Side-chain changes in a minibinder against the small subunit of nitrite reductase

Target, the small subunit of nitrite reductase [NAD(P)H] from Bacillota: MLTKIQVARLDEIDRLGARTVTIGDREVAIFRLSDGTVRALENRCPHKAGRLSEGMVCGAAVHCPLHDWKIDLNSGQVREPDHGQVTVYETEIDEKDGAIYISL

Starting binder, 90 residues: SRAALRRARRAQRRISQDILRELRVDPIMTREEREEILAFLRAEIGRYGDSPEVIARVLASIAPEYPPEVQRLLRRKARQLERLARRLAQ

Co-folded model of the target and the binder:
């Protein structure tokens, strides 16, 4: 059974921006894409632990602020020529009030 | 080192191209807004190149002409490009 946790509201996150939340010992980045949808990832680049929430969001990817590694926000995969994986959390939005939930 | 500089320059070019590609299809803006922004960018890029600094300057200068959500998007991109440009200049 997965636990749903409310982590933010849509109106708290600018499009192409991000918000962070800490759950236990993990920091999660919540990205809002230009189409209004959200993606939730572990807020840590696999290279040198750059905070992905501070990165530049383009389309459905984010460029890590430390060394510009490009991470796919759908899959968590680091794009070539670099390598690695970032944990992606499933998200759900309550249409009535814009609440954002992630499943752990 | 020279290898680190080459990696940084490749990443810079990729970021510039990603921004240009995003702007062509960004749903926050109307088609007319996208075309206008891209025209400003093409003019300056044609004169000064497609560096993060040039793109940041254009986005920051035109941002006030657009509705609030578009303005916030352009300003965010400009700030991030300014940081990238400053990092590579050092």
């Amino acid at each position: 059974m997965l636990t749903k946790i409310q982590v933010a509201r849509l109106d708290e996150i600018d499009r192409l921006g991000a918000r962070t939340v800490t759950i236990g010992d993990r920091e999660v980045a919540i990205f809002r894409l230009s189409d209004g949808t959200v993606r939730a990832l572990e807020n840590r680049c696999p290279h040198k632990a750059g905070r992905l929430s501070e990165g530049m969001v383009c389309g459905a990817a984010v460029h890590c602020p430390l060394h510009d590694w490009k991470i796919d926000l759908n899959s968590g995969q680091v794009r070539e020529p670099d390598h690695g994986q970032v944990t992606v959390y499933e998200t759900e939005i309550d249409e009535k009030d814009g609440a954002i939930y992630i499943s752990l | 080192s020279r290898a680190a500089l080459r990696r940084a320059r490749r990443a810079q070019r990729r970021i510039s191209q990603d921004i240009l590609r995003e702007l062509r299809v960004d749903p926050i803006m109307t088609r007319e807004e996208r075309e206008e922004i891209l025209a400003f960018l093409r003019a300056e890029i044609g004169r000064y190149g497609d560096s993060p600094e040039v793109i940041a300057r254009v986005l920051a200068s035109i941002a006030p002409e657009y509705p609030p959500e578009v303005q916030r998007l352009l300003r965010r991109k400009a700030r991030q490009l300014e940081r990238l440009a400053r990092r590579l200049a050092q």

The target site has a nonpolar patch formed by L16, M56 and C58, flanked by charged residues including R15, D68, K70 and D82. The binder covers it with helices 1 and 4 and the loop after helix 1. All structures and changes in binding are computed, with none measured. Each design is made from and compared with the baseline, the best design so far. Residues below are the binder's unless assigned to the target.

Design 1 combines E22→D and K77→R. In helix 1, E22 touches target L16 and C58; in helix 4, K77 lies against target M56 and hydrogen-bonds to the target V57 backbone. The pair is predicted to be beneficial and becomes the baseline. R77 keeps only the hydrogen bond, while the shorter D22 trades target L16 for a backbone hydrogen bond to target G59. That bond may help, although neither mutation is tested alone here.

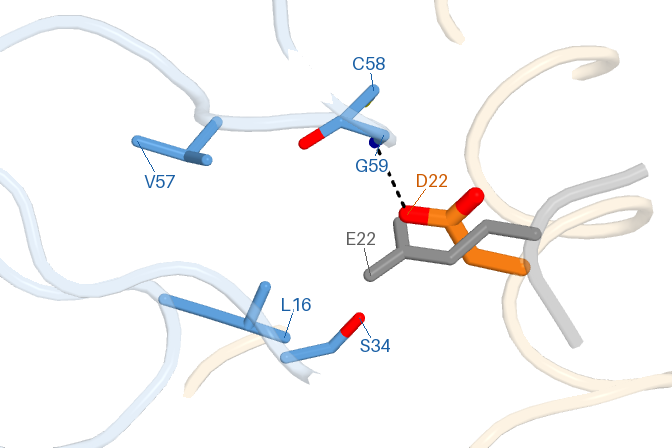
E22→D is shown near target L16, C58 and G59, with the old side chain gray, the new one orange and target residues blue. Here and below, any dashes link polar atoms that lie close in one sampled model; some don't hold up in repeat predictions, and the text doesn't count them.

Design 2 makes R76→T in helix 4, where arginine pairs with target D14 and touches target L16. The change is predicted to be neutral, and the baseline stays. T76 only grazes the target, suggesting that the salt bridge contributes little.

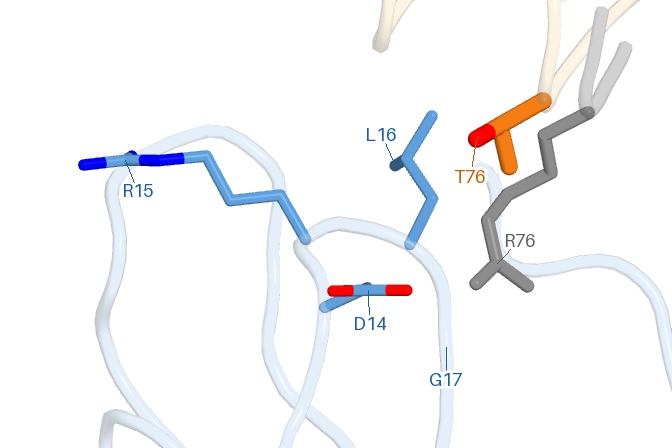
R76→T is shown with target D14, R15 and L16.

Design 3 carries I28→L, at a loop residue resting on target R15, and P64→G, in helix 3 with no lasting target contact. Together they are predicted to be tolerated, but are not kept. Leucine, similar in size and character to isoleucine, preserves the contact.

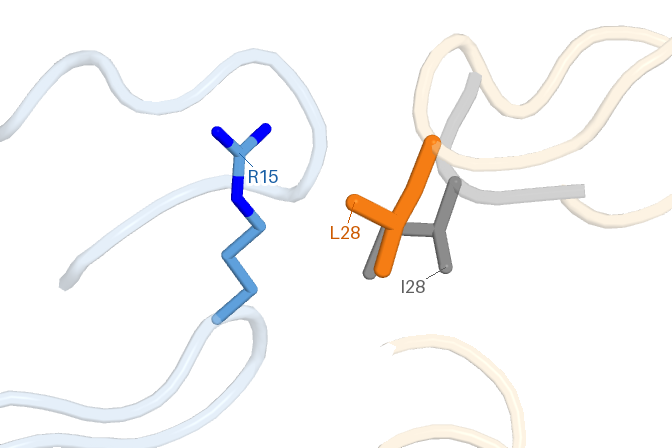
I28→L is shown beside target R15.

Design 4 changes helix 1 with R10→E, A11→I and D22→H. R10 has no stable partner, A11 touches target D68, and D22 engages target C58 and G59. The modelled interaction gets weaker. I11 still meets target D68, but H22 lacks the backbone hydrogen bond, and R14 loses its own. These losses may explain the decline, which cannot be assigned to one mutation.

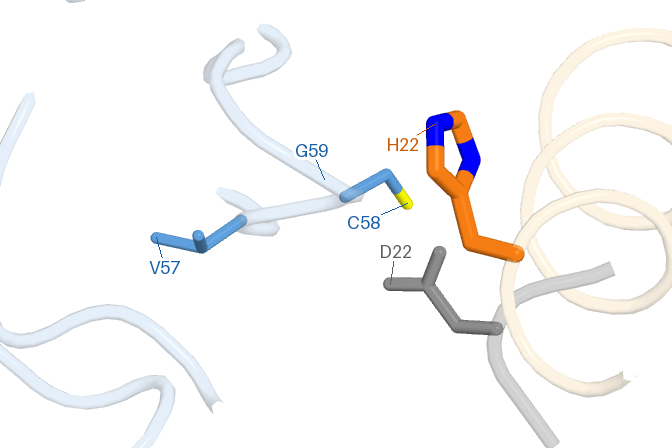
D22→H is shown with target V57, C58 and G59.

Design 5 pairs R14→W with D26→Q. R14, in helix 1, hydrogen-bonds to the target backbone at D68 and E80 and lies against target K70; loop residue D26 only brushes the target. The combination is predicted to be deleterious. Q26 remains peripheral, and W14 rests on target K70 and R79, probably a poor exchange for arginine's hydrogen bonds.

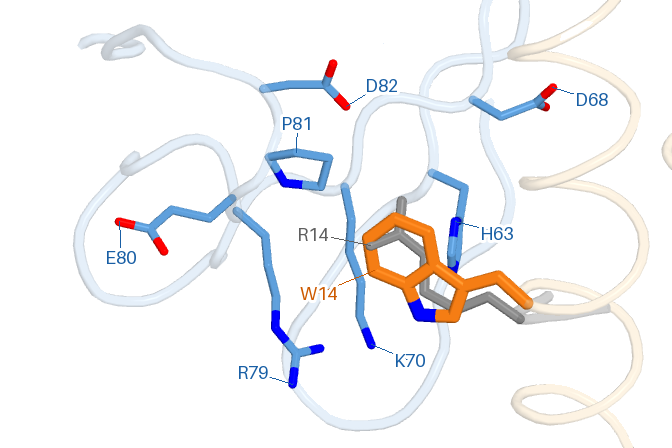
R14→W is shown among target D68, K70, R79 and E80.

In design 6, R77→Y replaces the arginine bonded to the target V57 backbone. This is predicted to be damaging. The ring settles against target L16 instead, which apparently does not make up for the lost bond.

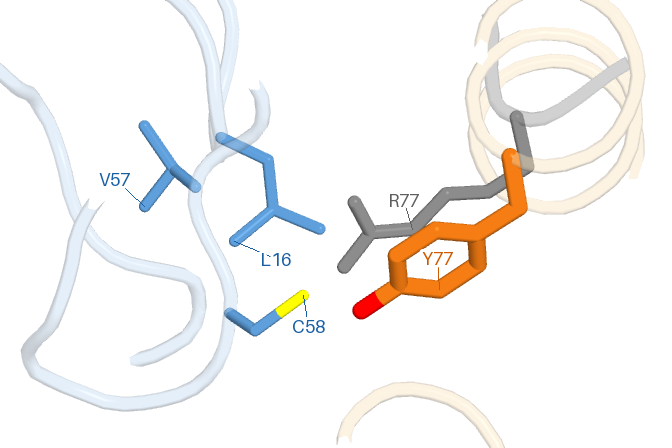
R77→Y is shown with target L16, V57 and C58.

Design 7 alters the loop with P27→S and I28→D, where the old residues touch target S34 and R15, respectively. The modelled interaction gets much weaker. D28 gains a salt bridge to target R15, but S27 makes little contact. Losing proline's rigidity or isoleucine's nonpolar bulk may outweigh the new charge pair.

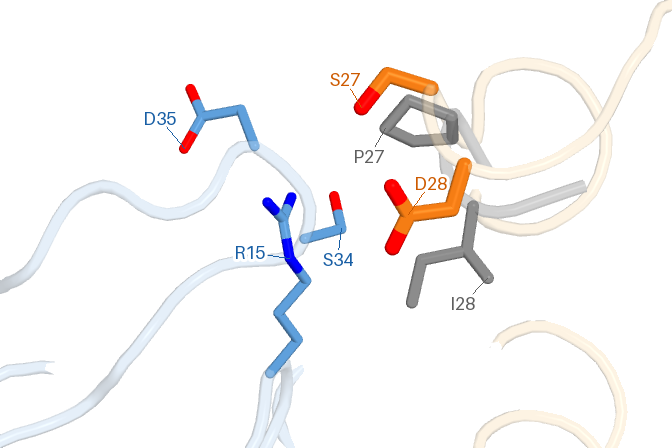
P27→S and I28→D are shown with target R15, S34 and D35.

Design 8 combines D18→E in helix 1 with L81→F in helix 4. D18 touches target C58, hydrogen-bonds to target H63 and pairs with target K70, while L81 skims target M56. The predicted effect is deleterious. Both new residues retain these contacts, but R14 loses its hold on target K70 and E80, perhaps displaced by the longer glutamate.

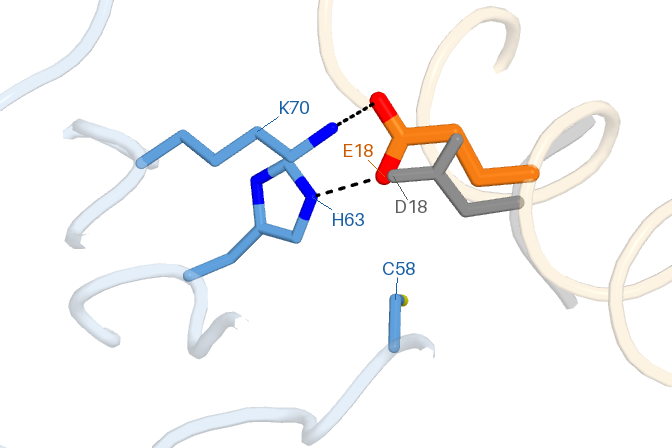
D18→E is shown with target C58, H63 and K70.

Design 9 makes R77→S and R87→K in helix 4. R77 bonds to the target V57 backbone; R87 bonds to the target P65 backbone and pairs with target D68. The changes are predicted to be severely damaging. No reliable bound arrangement emerges, so contacts cannot explain the result.

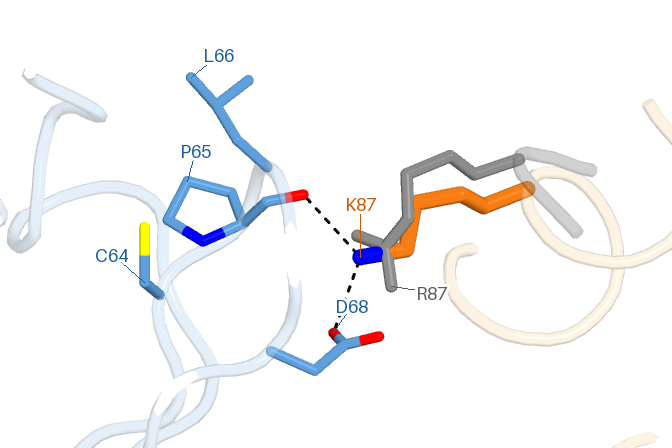
R87→K is shown with target P65, L66 and D68.

Design 10 introduces D26→E, R76→H and Q80→M. D26 is peripheral, R76 meets target D14 and L16, and Q80, in helix 4, touches target M56. The modelled interaction gets much stronger, and all three enter the baseline. E26 stays peripheral, H76 both touches target L16 and hydrogen-bonds to its backbone, and M80 covers target G55 and M56. The helix 4 pair plausibly suits this nonpolar patch better, although individual contributions are unresolved.

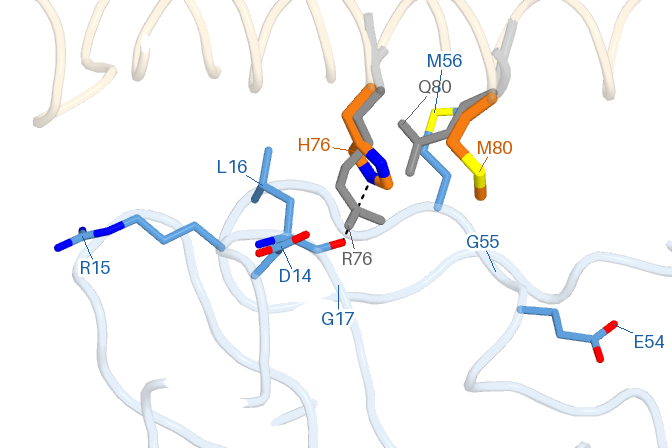
R76→H and Q80→M are shown with target D14, L16, G55 and M56.

Design 11 carries E26→D, H76→T and R87→Y. E26 grazes target S34, H76 bonds to target L16, and R87 now bonds to the target backbone at P65 and L66 while pairing with target D68. The set is predicted to be strongly deleterious. D26 and Y87 form hydrogen bonds to target S34 and E54, respectively, but the backbone bonds from positions 76 and 87 vanish along with the salt bridge, a likely greater cost.

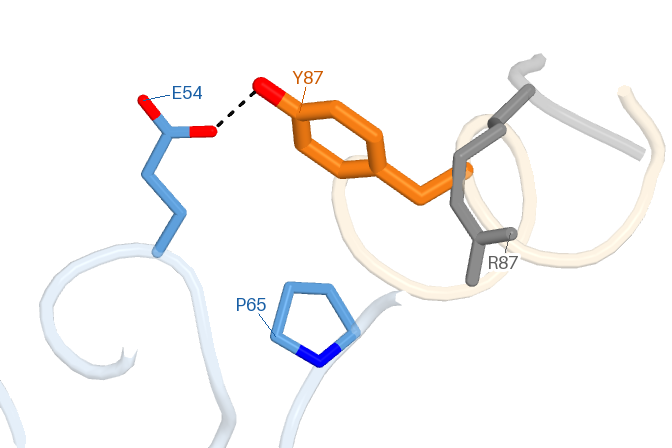
R87→Y is shown near target E54 and P65, with the old binder overlaid on the new pose.

Design 12 comprises Q12→L, M80→Q and R87→Y. Q12, in helix 1, has no regular partner, M80 covers target G55 and M56, and R87 holds target P65, L66 and D68. The modelled interaction weakens greatly. Q80 gains a bond to the target L16 backbone, and Y87 again turns to target E54. The recurrence suggests that tyrosine cannot replace arginine's charge and bonding, though neither design isolates it.

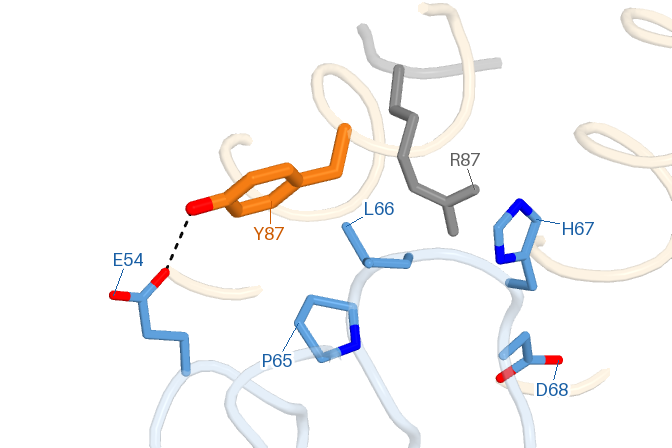
R87→Y is shown with target E54, P65, L66 and D68.

Design 13 makes A11→R, where alanine touches target D68. The mutation is predicted to be advantageous and joins the baseline. R11 keeps that contact, reaches target W69 and forms a salt bridge with target D82, so its length and positive charge probably suit this acidic edge.

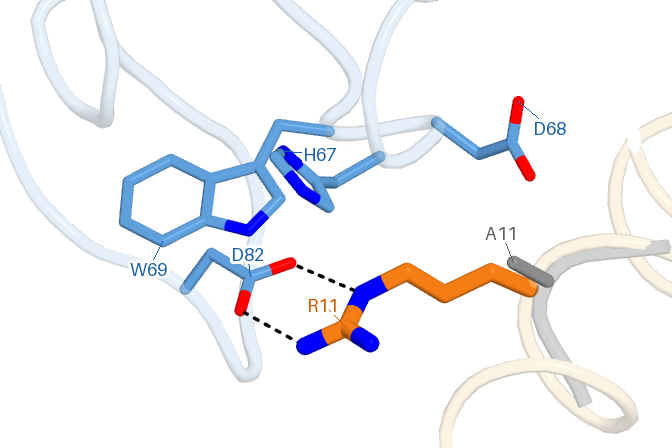
A11→R is shown with target D68, W69 and D82.

Design 14 combines R11→V, R77→L and L84→N. R11 contacts target D68, W69 and D82, R77 bonds to target V57, and L84, in helix 4, skims target D68. The predicted effect is highly damaging. The binder cannot be placed with confidence, leaving the cause uncertain, although neither valine nor leucine can supply arginine's polar bonds.

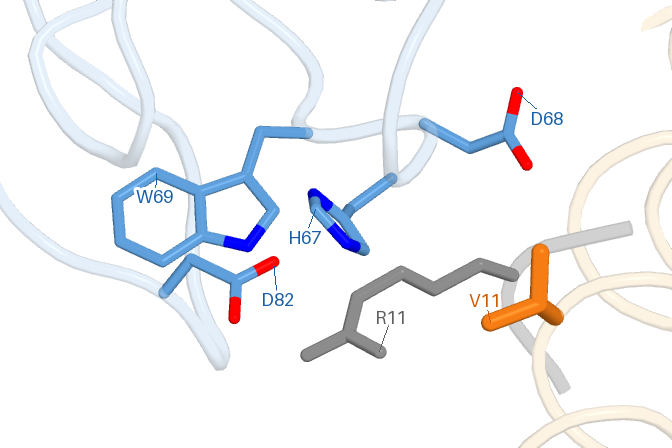
R11→V is shown with target D68, W69 and D82.

Design 15 pairs E26→T with L81→F; E26 brushes target S34, and L81 now rests on target M56. The modelled interaction becomes much weaker. Both positions keep their partners, so the contacts offer no clear explanation. F81 also appears in design 8, hinting that the larger ring fits poorly.

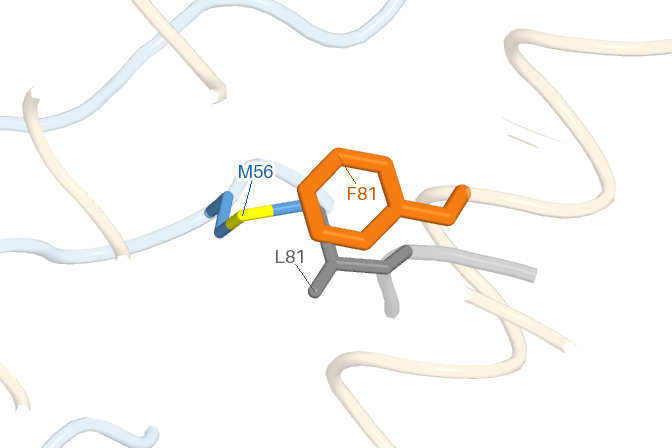
L81→F is shown beside target M56.

Design 16 restores two starting residues through R11→A and D22→E. R11 reaches target D68, W69 and D82, and D22 touches target C58 and bonds to target G59. The reversal is predicted to be strongly deleterious. A11 retains only target D68, and E22 touches target G59 without the hydrogen bond, consistent with the explanations offered for designs 1 and 13.

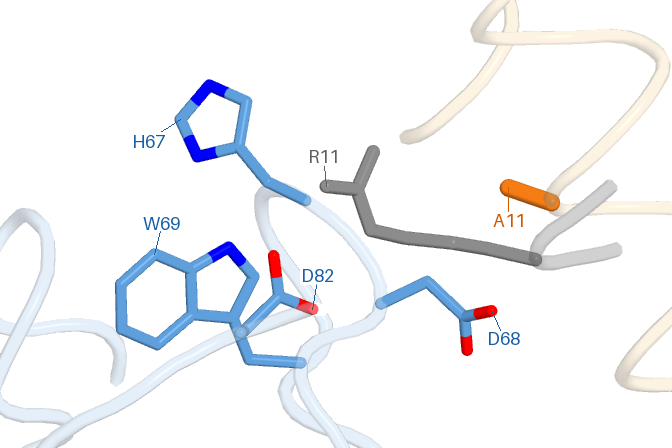
R11→A is shown with target D68, W69 and D82.

Design 17 makes P27→L and R87→V, where P27 touches target S34 and R87 holds target P65, L66 and D68. These are predicted to be very damaging. L27 adds contact with target D35, but V87 hardly reaches the target, and R11 and I15 lose some packing. Removal of the arginine, the proline or both could be responsible.

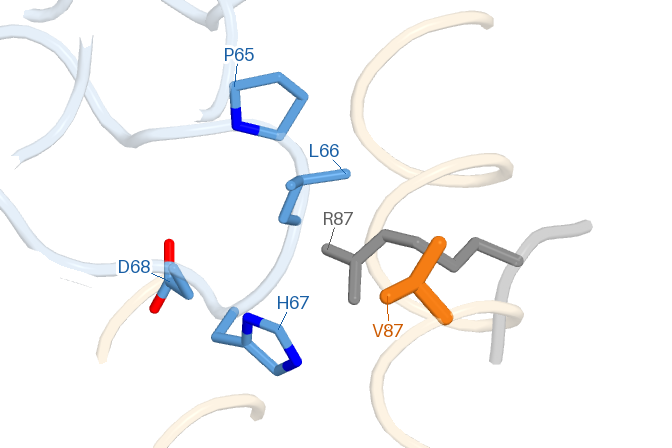
R87→V is shown with target P65, L66 and D68.

Design 18 makes P27→G alone, at the proline resting on target S34. The modelled interaction gets far weaker. G27 has no persistent contact, and its flexibility probably loosens a loop that proline restrains.

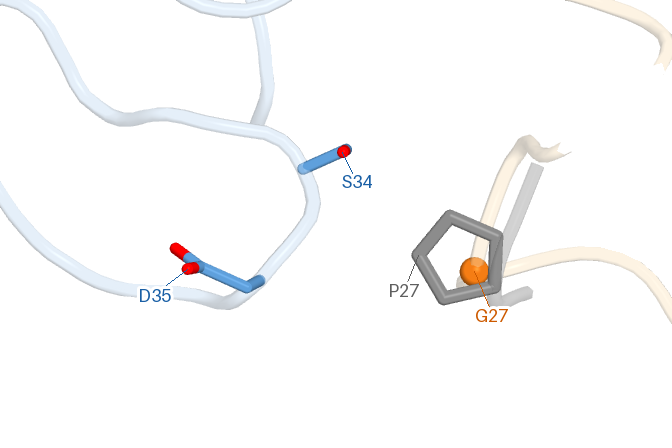
P27→G is shown with target S34 and D35.

The best overall is design 13, which carries A11→R, E22→D, D26→E, R76→H, K77→R and Q80→M. Its interface is modelled with confidence, and its predicted interaction is much stronger than that of the starting binder.

Final sequence: SRAALRRARRRQRRISQDILRDLRVEPIMTREEREEILAFLRAEIGRYGDSPEVIARVLASIAPEYPPEVQRLLRHRARMLERLARRLAQ

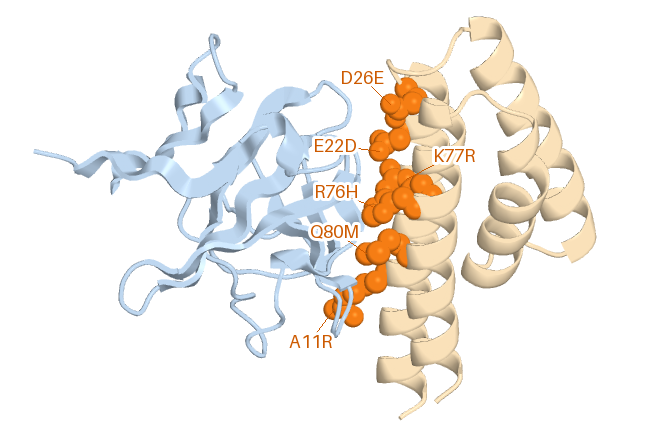
The final complex is shown with the target pale blue, the binder pale orange and side chains that differ from the start as orange spheres.

The predictions favor a nonpolar centre surrounded by side chains that hydrogen-bond to the target backbone. I15, I19, M80 and L81 cover target M56, and L73 covers target L16, although positions 15, 19 and 73 are untested. Backbone bonds come from arginines at 14, 77 and 87, a short aspartate at 22 and histidine at 76. R11, D18 and R87 complement the charges of target D82, K70 and D68, respectively. In the loop, the models favor proline at 27 and accept isoleucine or leucine at 28.

The clearest substitutions to avoid are glycine at 27 and tyrosine at 77, each predicted to be damaging alone. Combined mutations also argue, less directly, against replacing R14 or R87, lengthening the acids at 18 and 22, or placing phenylalanine at 81. A new contact generally does not compensate in these models when a bond to the target backbone is lost.